Supplementary Note: Stepwise substitutions in a helical minibinder against a Collinsella aerofaciens beta-xylosidase

The target was beta-xylosidase from Collinsella aerofaciens, possibly a single domain of the full protein. Enzymes of this name release xylose from xylan-derived sugars.

Target sequence: MTEPYRLDTSYATSFAPGSDLWREEWFVPHAIAPDRVRIAPTGGLLLAGGDSPSSLFDQTLVARRIQDFSFEASTRLDFSPANYNQAAGLVVMYDSRCYATLWVGFDEARGVRVADVLICDNGSFLMPLGDAGRLVLPSEGAVGLRVFATHGTVHFSVDTGEGWRELDCAVAEEMFGDEHVKGPHFTGCMVGIDAVDLTGAGREATFHDFAYRAI

The binder was a 91-residue helical minibinder. It was altered in successive rounds, each starting from the best design so far.

Starting binder sequence: SPEEIRFAYMQIEQLYNQVALNNSGGKGESAMSNPEVFEELREVIRKFRSYLKDPDHKKKLDELLDEIENSPDPEEEFRELMEFIRKILKR

Co-folded model of the target and the binder:
């Protein structure tokens, strides 16, 4: 007995050698940085840090369309920032005006890698976790990053090897919609991965996989 | 703080987008003819400037801001500003 036709929006990749992201519905939201996005010979997606998701022209960010009101997206990331200007991770985004990131970054006061959340709300920036809510990470090694939307709210989780831990902040999903974003409306909501190095040194992040599913 | 410095740079990125989008439309008018864009740029540069210690860096920022303000098509001058800030951020 076969099921009737249904639309399946799920996607998963290990970024195997020879992968062609552009044939798997990945895109760059605003501009192409061709030498900043590559599949490693041994597998994994390598992103060389660029400008932040606020940049139309120099960001290193690849994304896929969000196709479901409730969804989950995740990745495993190896990134070792050396300063506050370096970060990499997951982004939920309308466009450069409205987005939220779940990043591995560097807390210079403590001298440690952290998982943290940055929100851009029509050009206004907020880090809602503050010093107390950001999660200290092991000094090295891959970490799991996950965003998930449920009941109209986007949540953020991190896995350092002991299972998923939800961070103590959330964002209304409407922040990524036409009614919230001020100005012209040429784009739609997306989820992606990025690497940021505002120093211009191009610090590299390695993403070992990516998964998206409706929930 | 480092967070405030990063936010200031990201605000400059947002302003550069406005300049670049006007040029891609081919309409011919400078984004800097809009007083609100220039006022916002001045405010962001003043904030970023306050975090610098080197008087030569402060002077260069002032010169770059003046070049942007007086340019009929400031996209290149804006890119020069962003490149200069990146050099500062490497330190």
């Amino acid at each position: 007995m076969t099921e009737p036709y249904r639309l399946d929006t799920s996607y998963a990749t290990s970024f195997a050698p020879g992968s062609d992201l552009w044939r798997e519905e990945w895109f760059v939201p605003h501009a192409i940085a061709p030498d900043r996005v590559r599949i490693a010979p041994t597998g994994g997606l390598l992103l060389a840090g660029g400008d932040s998701p606020s940049s139309l022209f120099d960001q290193t960010l690849v994304a896929r369309r969000i196709q479901d009101f409730s969804f989950e997206a995740s990745t495993r990331l190896d990134f070792s920032p050396a300063n506050y200007n370096q970060a990499a991770g997951l982004v939920v985004m309308y466009d450069s005006r409205c987005y939220a990131t779940l990043w591995v970054g560097f807390d210079e006061a403590r001298g440690v890698r952290v998982a943290d959340v940055l929100i851009c709300d029509n050009g206004s920036f907020l880090m809602p976790l503050g010093d107390a809510g950001r999660l200290v990470l092991p000094s090295e090694g891959a970490v799991g990053l996950r965003v998930f939307a449920t009941h109209g709210t986007v949540h953020f989780s991190v896995d350092t090897g002991e299972g998923w831990r939800e961070l103590d902040c959330a964002v209304a999903e409407e922040m990524f919609g036409d009614e919230h974003v001020k100005g012209p409306h040429f784009t739609g909501c997306m989820v992606g991965i990025d690497a940021v190095d505002l120093t211009g040194a191009g610090r590299e992040a390695t993403f070992h996989d990516f998964a998206y599913r409706a929930i | 703080s480092p967070e405030e410095i990063r936010f200031a740079y990201m605000q400059i990125e947002q302003l550069y987008n406005q300049v670049a989008l006007n040029n891609s439309g081919g309409k011919g008018e400078s984004a800097m003819s809009n007083p609100e864009v220039f006022e916002e740029l001045r405010e962001v540069i003043r904030k970023f400037r306050s975090y610098l210690k080197d008087p030569d860096h402060k002077k260069k920022l002032d010169e770059l801001l003046d070049e942007i303000e007086n340019s009929p098509d400031p996209e290149e001058e804006f890119r020069e500003l962003m490149e200069f800030i990146r050099k500062i951020l490497k330190r």

Structures and outcomes alike were computed: every effect described here was read from a structure prediction model's scoring of the interface, and none was tested by experiment.

The site on the target combined several kinds of surface. One loop ran from D51 through S52, S54, S55, L56 and F57 to D58, offering two acidic side chains, exposed backbone and an aromatic ring. Nearby lay a mostly hydrophobic patch of L118, F125, L126 and M127. Y84, N85 and the 198–201 loop completed the site, with R97 and R134 as basic residues at its edges. In the starting model, the binder's helix 1 covered most of this surface, and R86, L89 and K90 on helix 4 added contacts beside it.

The first round combined R6E, N17H and R86T. Per the model, this trio very probably impairs recognition of the target, by a large margin, and the starting design was kept. Originally, the binder's R6 hydrogen-bonded to the side chain and backbone of Y84, N17 hydrogen-bonded to the backbone of S54 and L56, and R86 formed salt bridges with D51 and D58. The variant had no reliably predicted placement, so its new contacts cannot be read. Losing the positive charge of R86 beside two acids may have contributed, but the three changes were not separated.

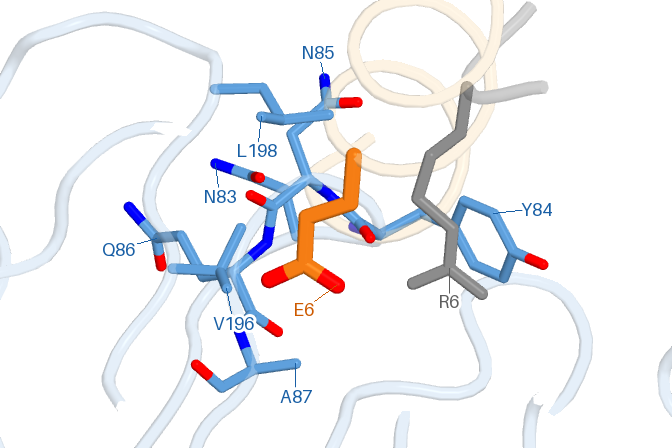
Close-up of R6E, with the variant laid onto the earlier design's pose, the old side chain in gray, the new one in orange and target residues, including Y84 and L198, in blue. Here and below, any dashes link polar atoms that lie close in one sampled model; the text counts only contacts that most of the models share.

The second round tested Y16R, on the face of helix 1 near the target's F57. With Y16R, the overall complex was predicted to be far more tightly bound, and the variant became the best design so far. Both the old tyrosine and the new arginine rested against F57, so the listed contacts do not explain the size of the gain. Arginine's positive charge may suit the acidic surroundings of this loop.

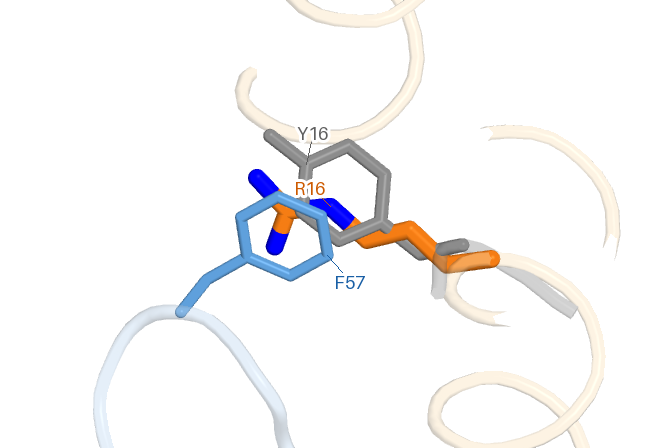
Close-up of Y16R beside the target's F57.

The third round placed N17R one position along the same helix. In this binder, N17R was predicted to reduce binding greatly, and the best design so far was retained. N17 had hydrogen-bonded to the backbone of S54 and L56 and to S96, while touching L56. R17 kept the L56 and S96 contacts and gained a salt bridge with the target's D95, but both backbone hydrogen bonds disappeared and its charge came close to that of R97. The lost bonds and the like charges probably outweighed the new salt bridge.

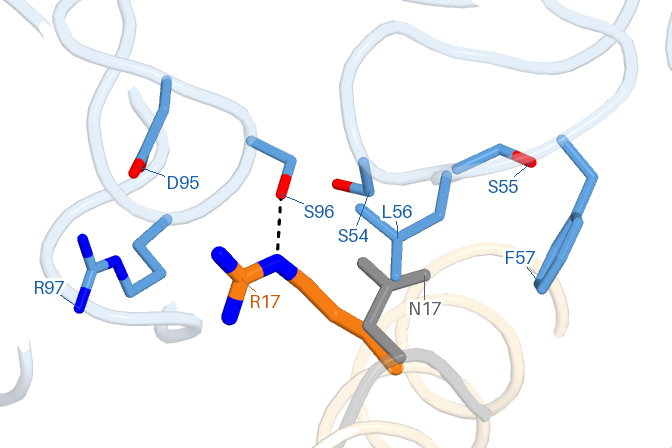
Close-up of N17R, with the target's S54, L56, D95, S96 and R97 among the residues drawn.

The fourth round tested Y9M, on helix 1 between the target's D51 and L198. What Y9M does, basically, is reduce binding, according to the prediction, and the variant was set aside. Y9 had hydrogen-bonded to D51 and lain against both D51 and L198. M9 kept only the L198 contact, and the binder's R6 also lost its packing against Y84. Methionine has no hydroxyl group with which to replace the hydrogen bond to D51, which probably accounts for part of the loss.

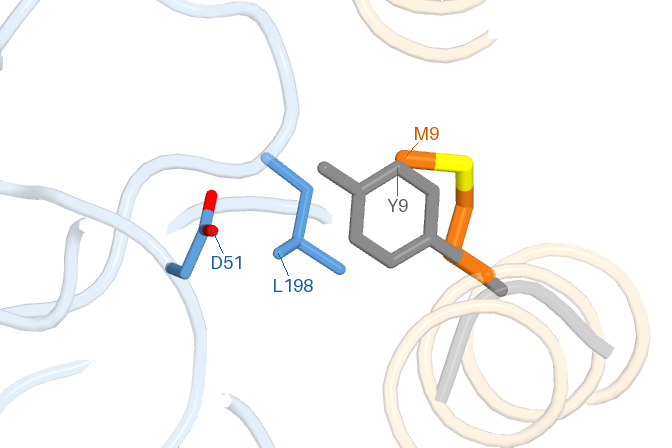
Close-up of Y9M with the target's D51 and L198.

The fifth round joined E3L, F7L and R16A, all on helix 1. The combination was predicted to be strongly unfavorable for binding, and it was not carried forward. E3 had touched Y84 and M127, F7 had packed on F125 and M127, and R16 had covered F57. L3 kept only M127, L7 made no more than glancing contact with L118, F125 and M127, and A16 had no lasting contact at all. The smaller side chains at 7 and 16 probably left hydrophobic surface uncovered, although the share of each substitution is unknown.

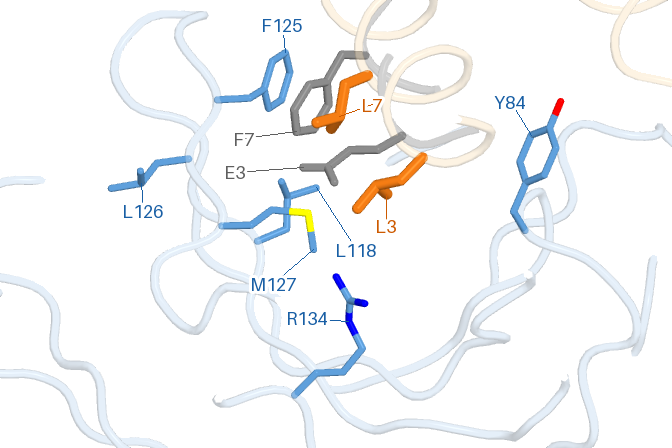
Close-up of F7L and E3L, with the target's Y84, L118, F125, L126, M127 and R134.

The sixth round combined R6I, Q14L and G28T. Comment attached to this set: it seems to help binding, by prediction, and it became the best design so far. I6 gave up R6's hydrogen bonds to Y84 but still lay against Y84 and L198. Q14 had hydrogen-bonded to S54 and to the backbone of S96; L14 instead made broader contact with S54, S96, R97, G123 and F125. T28, in a loop, touched nothing on the target, as G28 had before it. Greater nonpolar contact may explain the gain, but no round isolated any of the three.

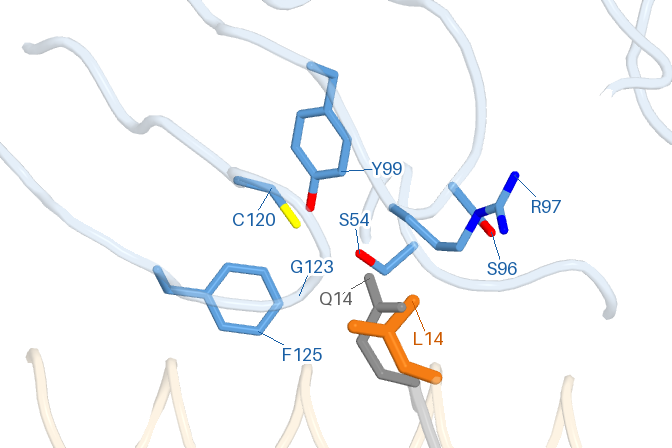
Close-up of Q14L, with the target's S54, S96, R97, G123 and F125 among the residues drawn.

The seventh round tested M10F, in the middle of helix 1. Per the model, M10F probably leaves recognition of the target about as it was, so the best design so far did not change. M10 had touched S52, L118 and F125. F10 kept all three and added W103 and L198, while the binder's I6 lost its own contact with L198. Both side chains are large and nonpolar, which probably explains why they were interchangeable here.

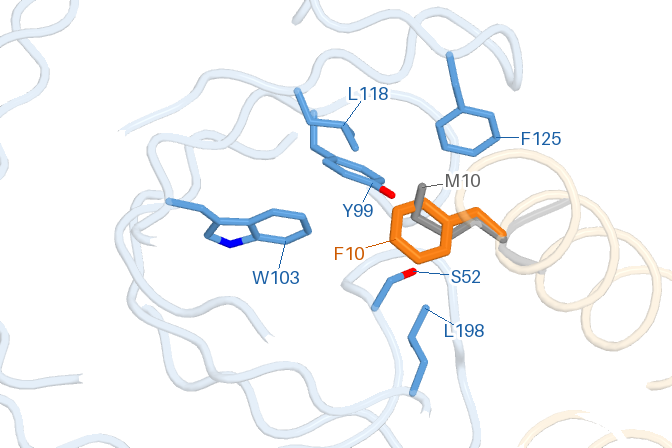
Close-up of M10F, with the target's S52, W103, L118, F125 and L198 among the residues drawn.

The eighth round brought together F7N, L14H and K90L. With these three, the overall complex was predicted to be more loosely bound, and the previous best remained in place. N7 kept F125 but lost L126 and M127. H14 lost S54, S96 and F125, holding R97 and G123 and adding N122. On helix 4, L90 left T199 for Y84 and L198. More polar side chains at 7 and 14 probably suited the nonpolar surface less well, though the effects were not separated.

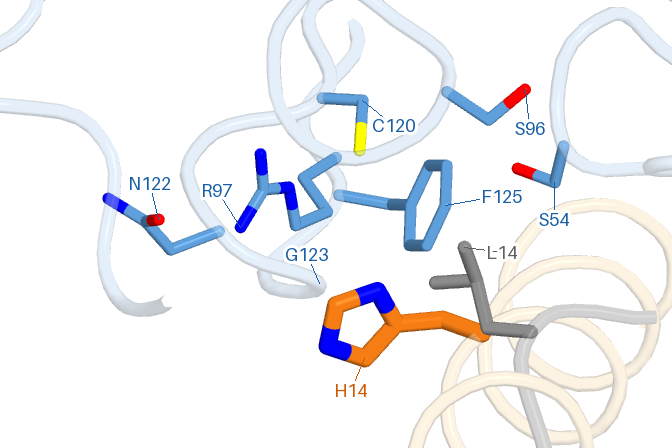
Close-up of L14H, with the target's S54, S96, R97, N122, G123 and F125 among the residues drawn.

The ninth round tested R86K on helix 4. In this binder, R86K was not predicted to alter binding appreciably, and it was not adopted. R86 had formed salt bridges with D51 and D58 and touched L198 and T199. K86 kept the salt bridge with D51 and the T199 contact. Retaining a positive charge beside the acids was probably enough to hold the prediction steady.

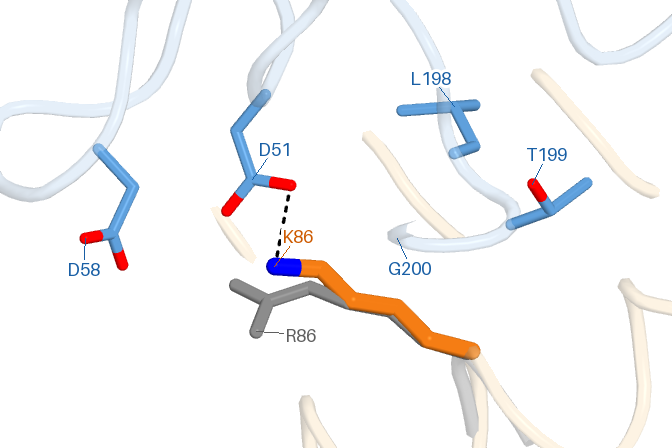
Close-up of R86K, with the target's D51, D58, L198 and T199 among the residues drawn.

The tenth round tested S30A, in a binder loop. What S30A does, basically, is leave predicted binding about as it was, and the best design so far stood. Neither side chain reached the target, which fits the small effect. The binder's I6 lost its contact with L198 in this model, without a marked change in the prediction.

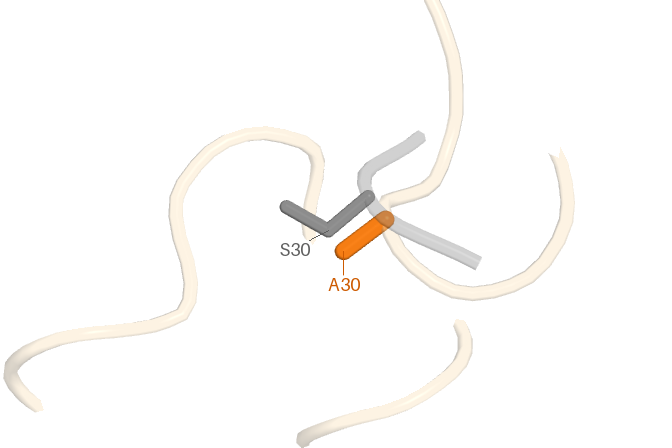
Close-up of S30A, with no target residue near enough to be drawn.

The eleventh round combined M10F, E77G and R86K. Together they were predicted to be neutral for binding, and none was carried forward. F10 again reached W103 and L198 in addition to M10's contacts, and K86 kept both salt bridges, with D51 and D58. Position 77 faced no target residue before or after the change. The binder's R16 lost a salt bridge with D58, while E75 gained contact with F57. Similar size at 10 and the same charge at 86 probably kept the outcome level.

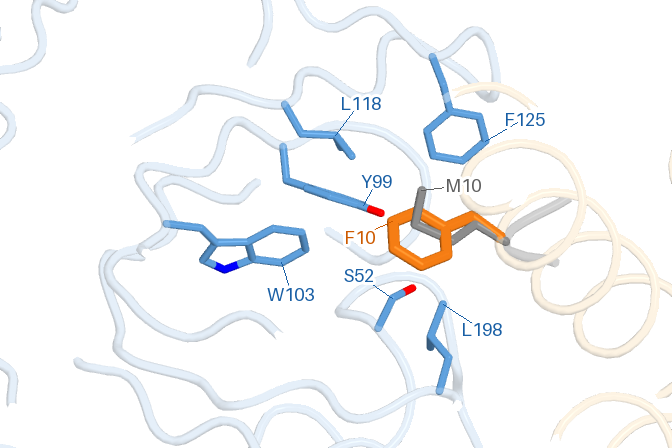
Close-up of M10F from the combined variant, with the target's S52, W103, L118, F125 and L198 among the residues drawn.

The twelfth round tested K90Y, near the end of helix 4. Comment attached to K90Y: it seems to hurt binding, by prediction, and K90 was kept. K90 had rested against T199; Y90 did the same and also touched A201. The contacts therefore do not explain the loss.

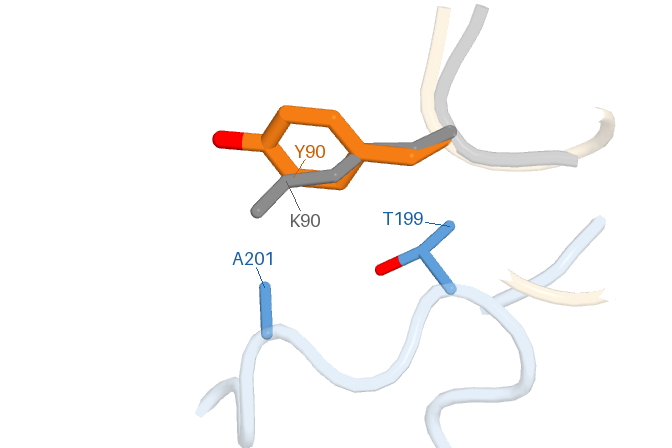
Close-up of K90Y with the target's T199 and A201.

The thirteenth round tested K90R at the same position. Per the model, K90R probably leaves recognition of the target nearly intact, and the best design so far was unchanged. R90 stayed against T199 and added a hydrogen bond to its backbone. The positive charge was preserved, which may matter more here than the extra bond.

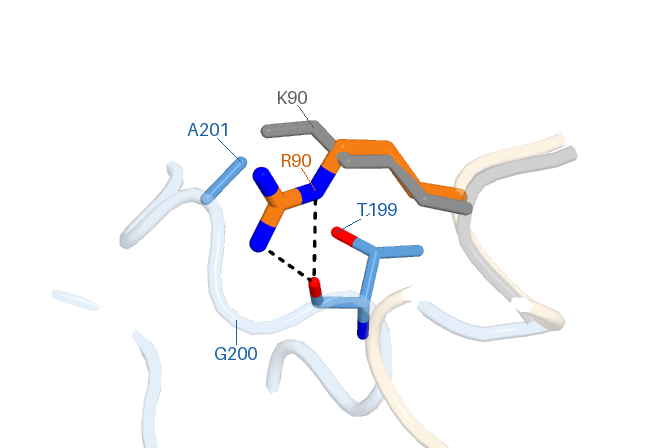
Close-up of K90R with the target's T199, G200 and A201.

The fourteenth round joined E3Q, R86K and K90R. With this set, the overall complex was predicted to be about as tightly bound, and it was not adopted. E3 had touched M127 and formed a salt bridge with R134; Q3 kept only M127. K86 held its salt bridges with D51 and D58, and R90 hydrogen-bonded to the backbone of T199 and G200. The loss of one salt bridge at the edge was probably minor, or was offset elsewhere.

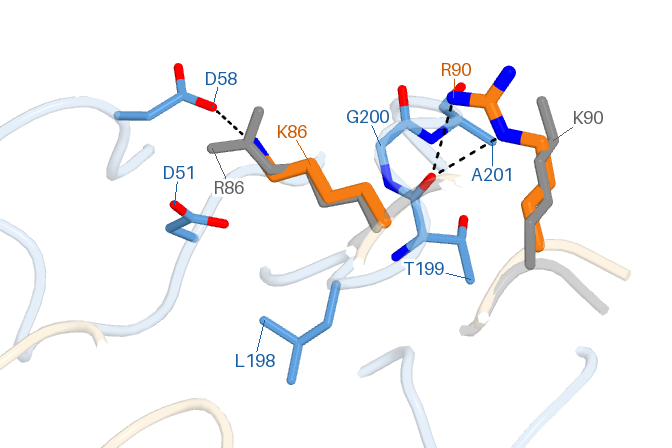
Close-up of R86K and K90R, with the target's D51, D58, T199, G200 and A201 among the residues drawn.

The fifteenth round combined E3S, L14K and R16E. In this binder, the trio was predicted to reduce binding greatly, and it was rejected. Before the change, L14 covered S54, S96, R97, G123 and F125, and R16 lay against F57 with a salt bridge to D58. The variant's placement was too uncertain for new contacts to be described. Reversing the charge at 16, close to D58, was probably unhelpful, but the round cannot assign blame.

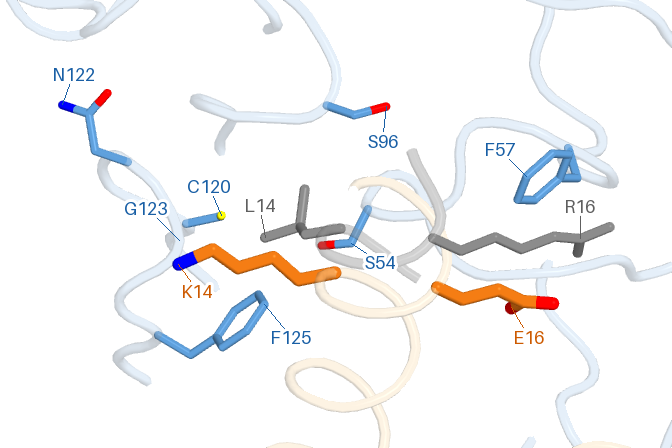
Close-up of L14K and R16E, with the target's S54, F57, S96, G123 and F125 among the residues drawn.

The sixteenth round tested E13L, on helix 1 over the D51 loop. E13L was predicted to be strongly unfavorable for binding, and E13 was kept. E13 had hydrogen-bonded to both the side chain and backbone of S52, despite lying near the like-charged D51. L13 retained contact with S54 and S55 only. Leucine cannot make those side-chain hydrogen bonds, and their loss probably cost more than relief from the like charge returned.

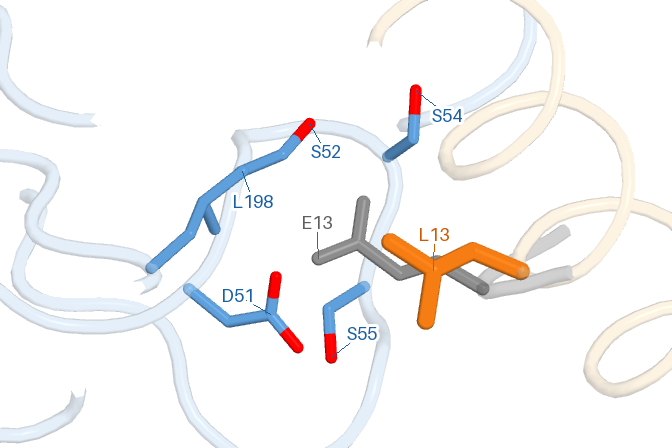
Close-up of E13L with the target's D51, S52, S54, S55 and L198.

The overall best was therefore the design from the sixth round, which differed from the start by R6I, Q14L, Y16R and G28T and was predicted to be far better than it.

Final binder sequence: SPEEIIFAYMQIELLRNQVALNNSGGKTESAMSNPEVFEELREVIRKFRSYLKDPDHKKKLDELLDEIENSPDPEEEFRELMEFIRKILKR

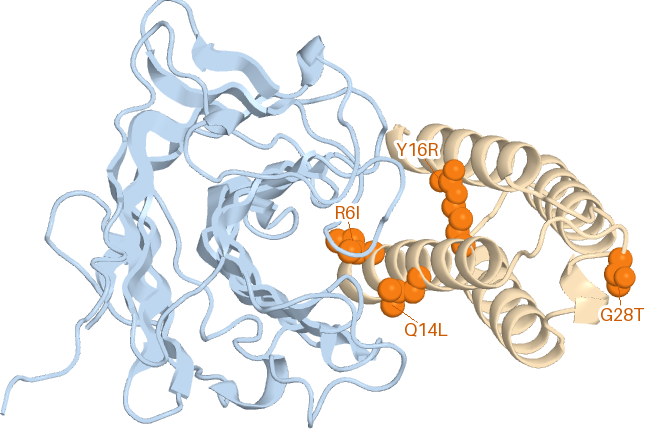
The whole final complex, with the target in pale blue, the binder in pale orange and the side chains that differ from the start as orange spheres.

Taken together, the predictions favor a binder that lays one helix across this site and matches each part of it separately. Over the D51–D58 loop, they favor polar side chains able to hydrogen-bond: E13 to S52, N17 to the backbone of S54 and L56, and Y9 to D51. Single substitutions at all three were predicted to weaken binding, most severely at 13 and 17. Arginine is favored at 16, beside F57 and D58. Its salt bridge with D58 is not clearly the reason, since that contact vanished in two variants predicted to be about as good.

Over the patch around F125, the predictions favor large nonpolar side chains. Methionine and phenylalanine served equally at 10. F7 appears worth keeping, and leucine at 14 looks better than histidine or lysine, but the evidence at 7 and 14 comes only from combined changes, as does the support for isoleucine at 6. On helix 4, a positive charge at 86 suits D51 and D58, with lysine and arginine about equal. At 90, lysine or arginine is favored over tyrosine, while leucine there was tried only alongside other changes. E3 seems more tolerant, at least of glutamine.

What to avoid, on these predictions, is trading the loop's hydrogen-bonding residues for nonpolar or bulky charged ones, or shrinking the side chain that covers F57. Adding contacts is not a reliable guide by itself: N17R and K90Y both gained some and were still predicted to be worse. Positions away from the target, such as 30, offered little to gain.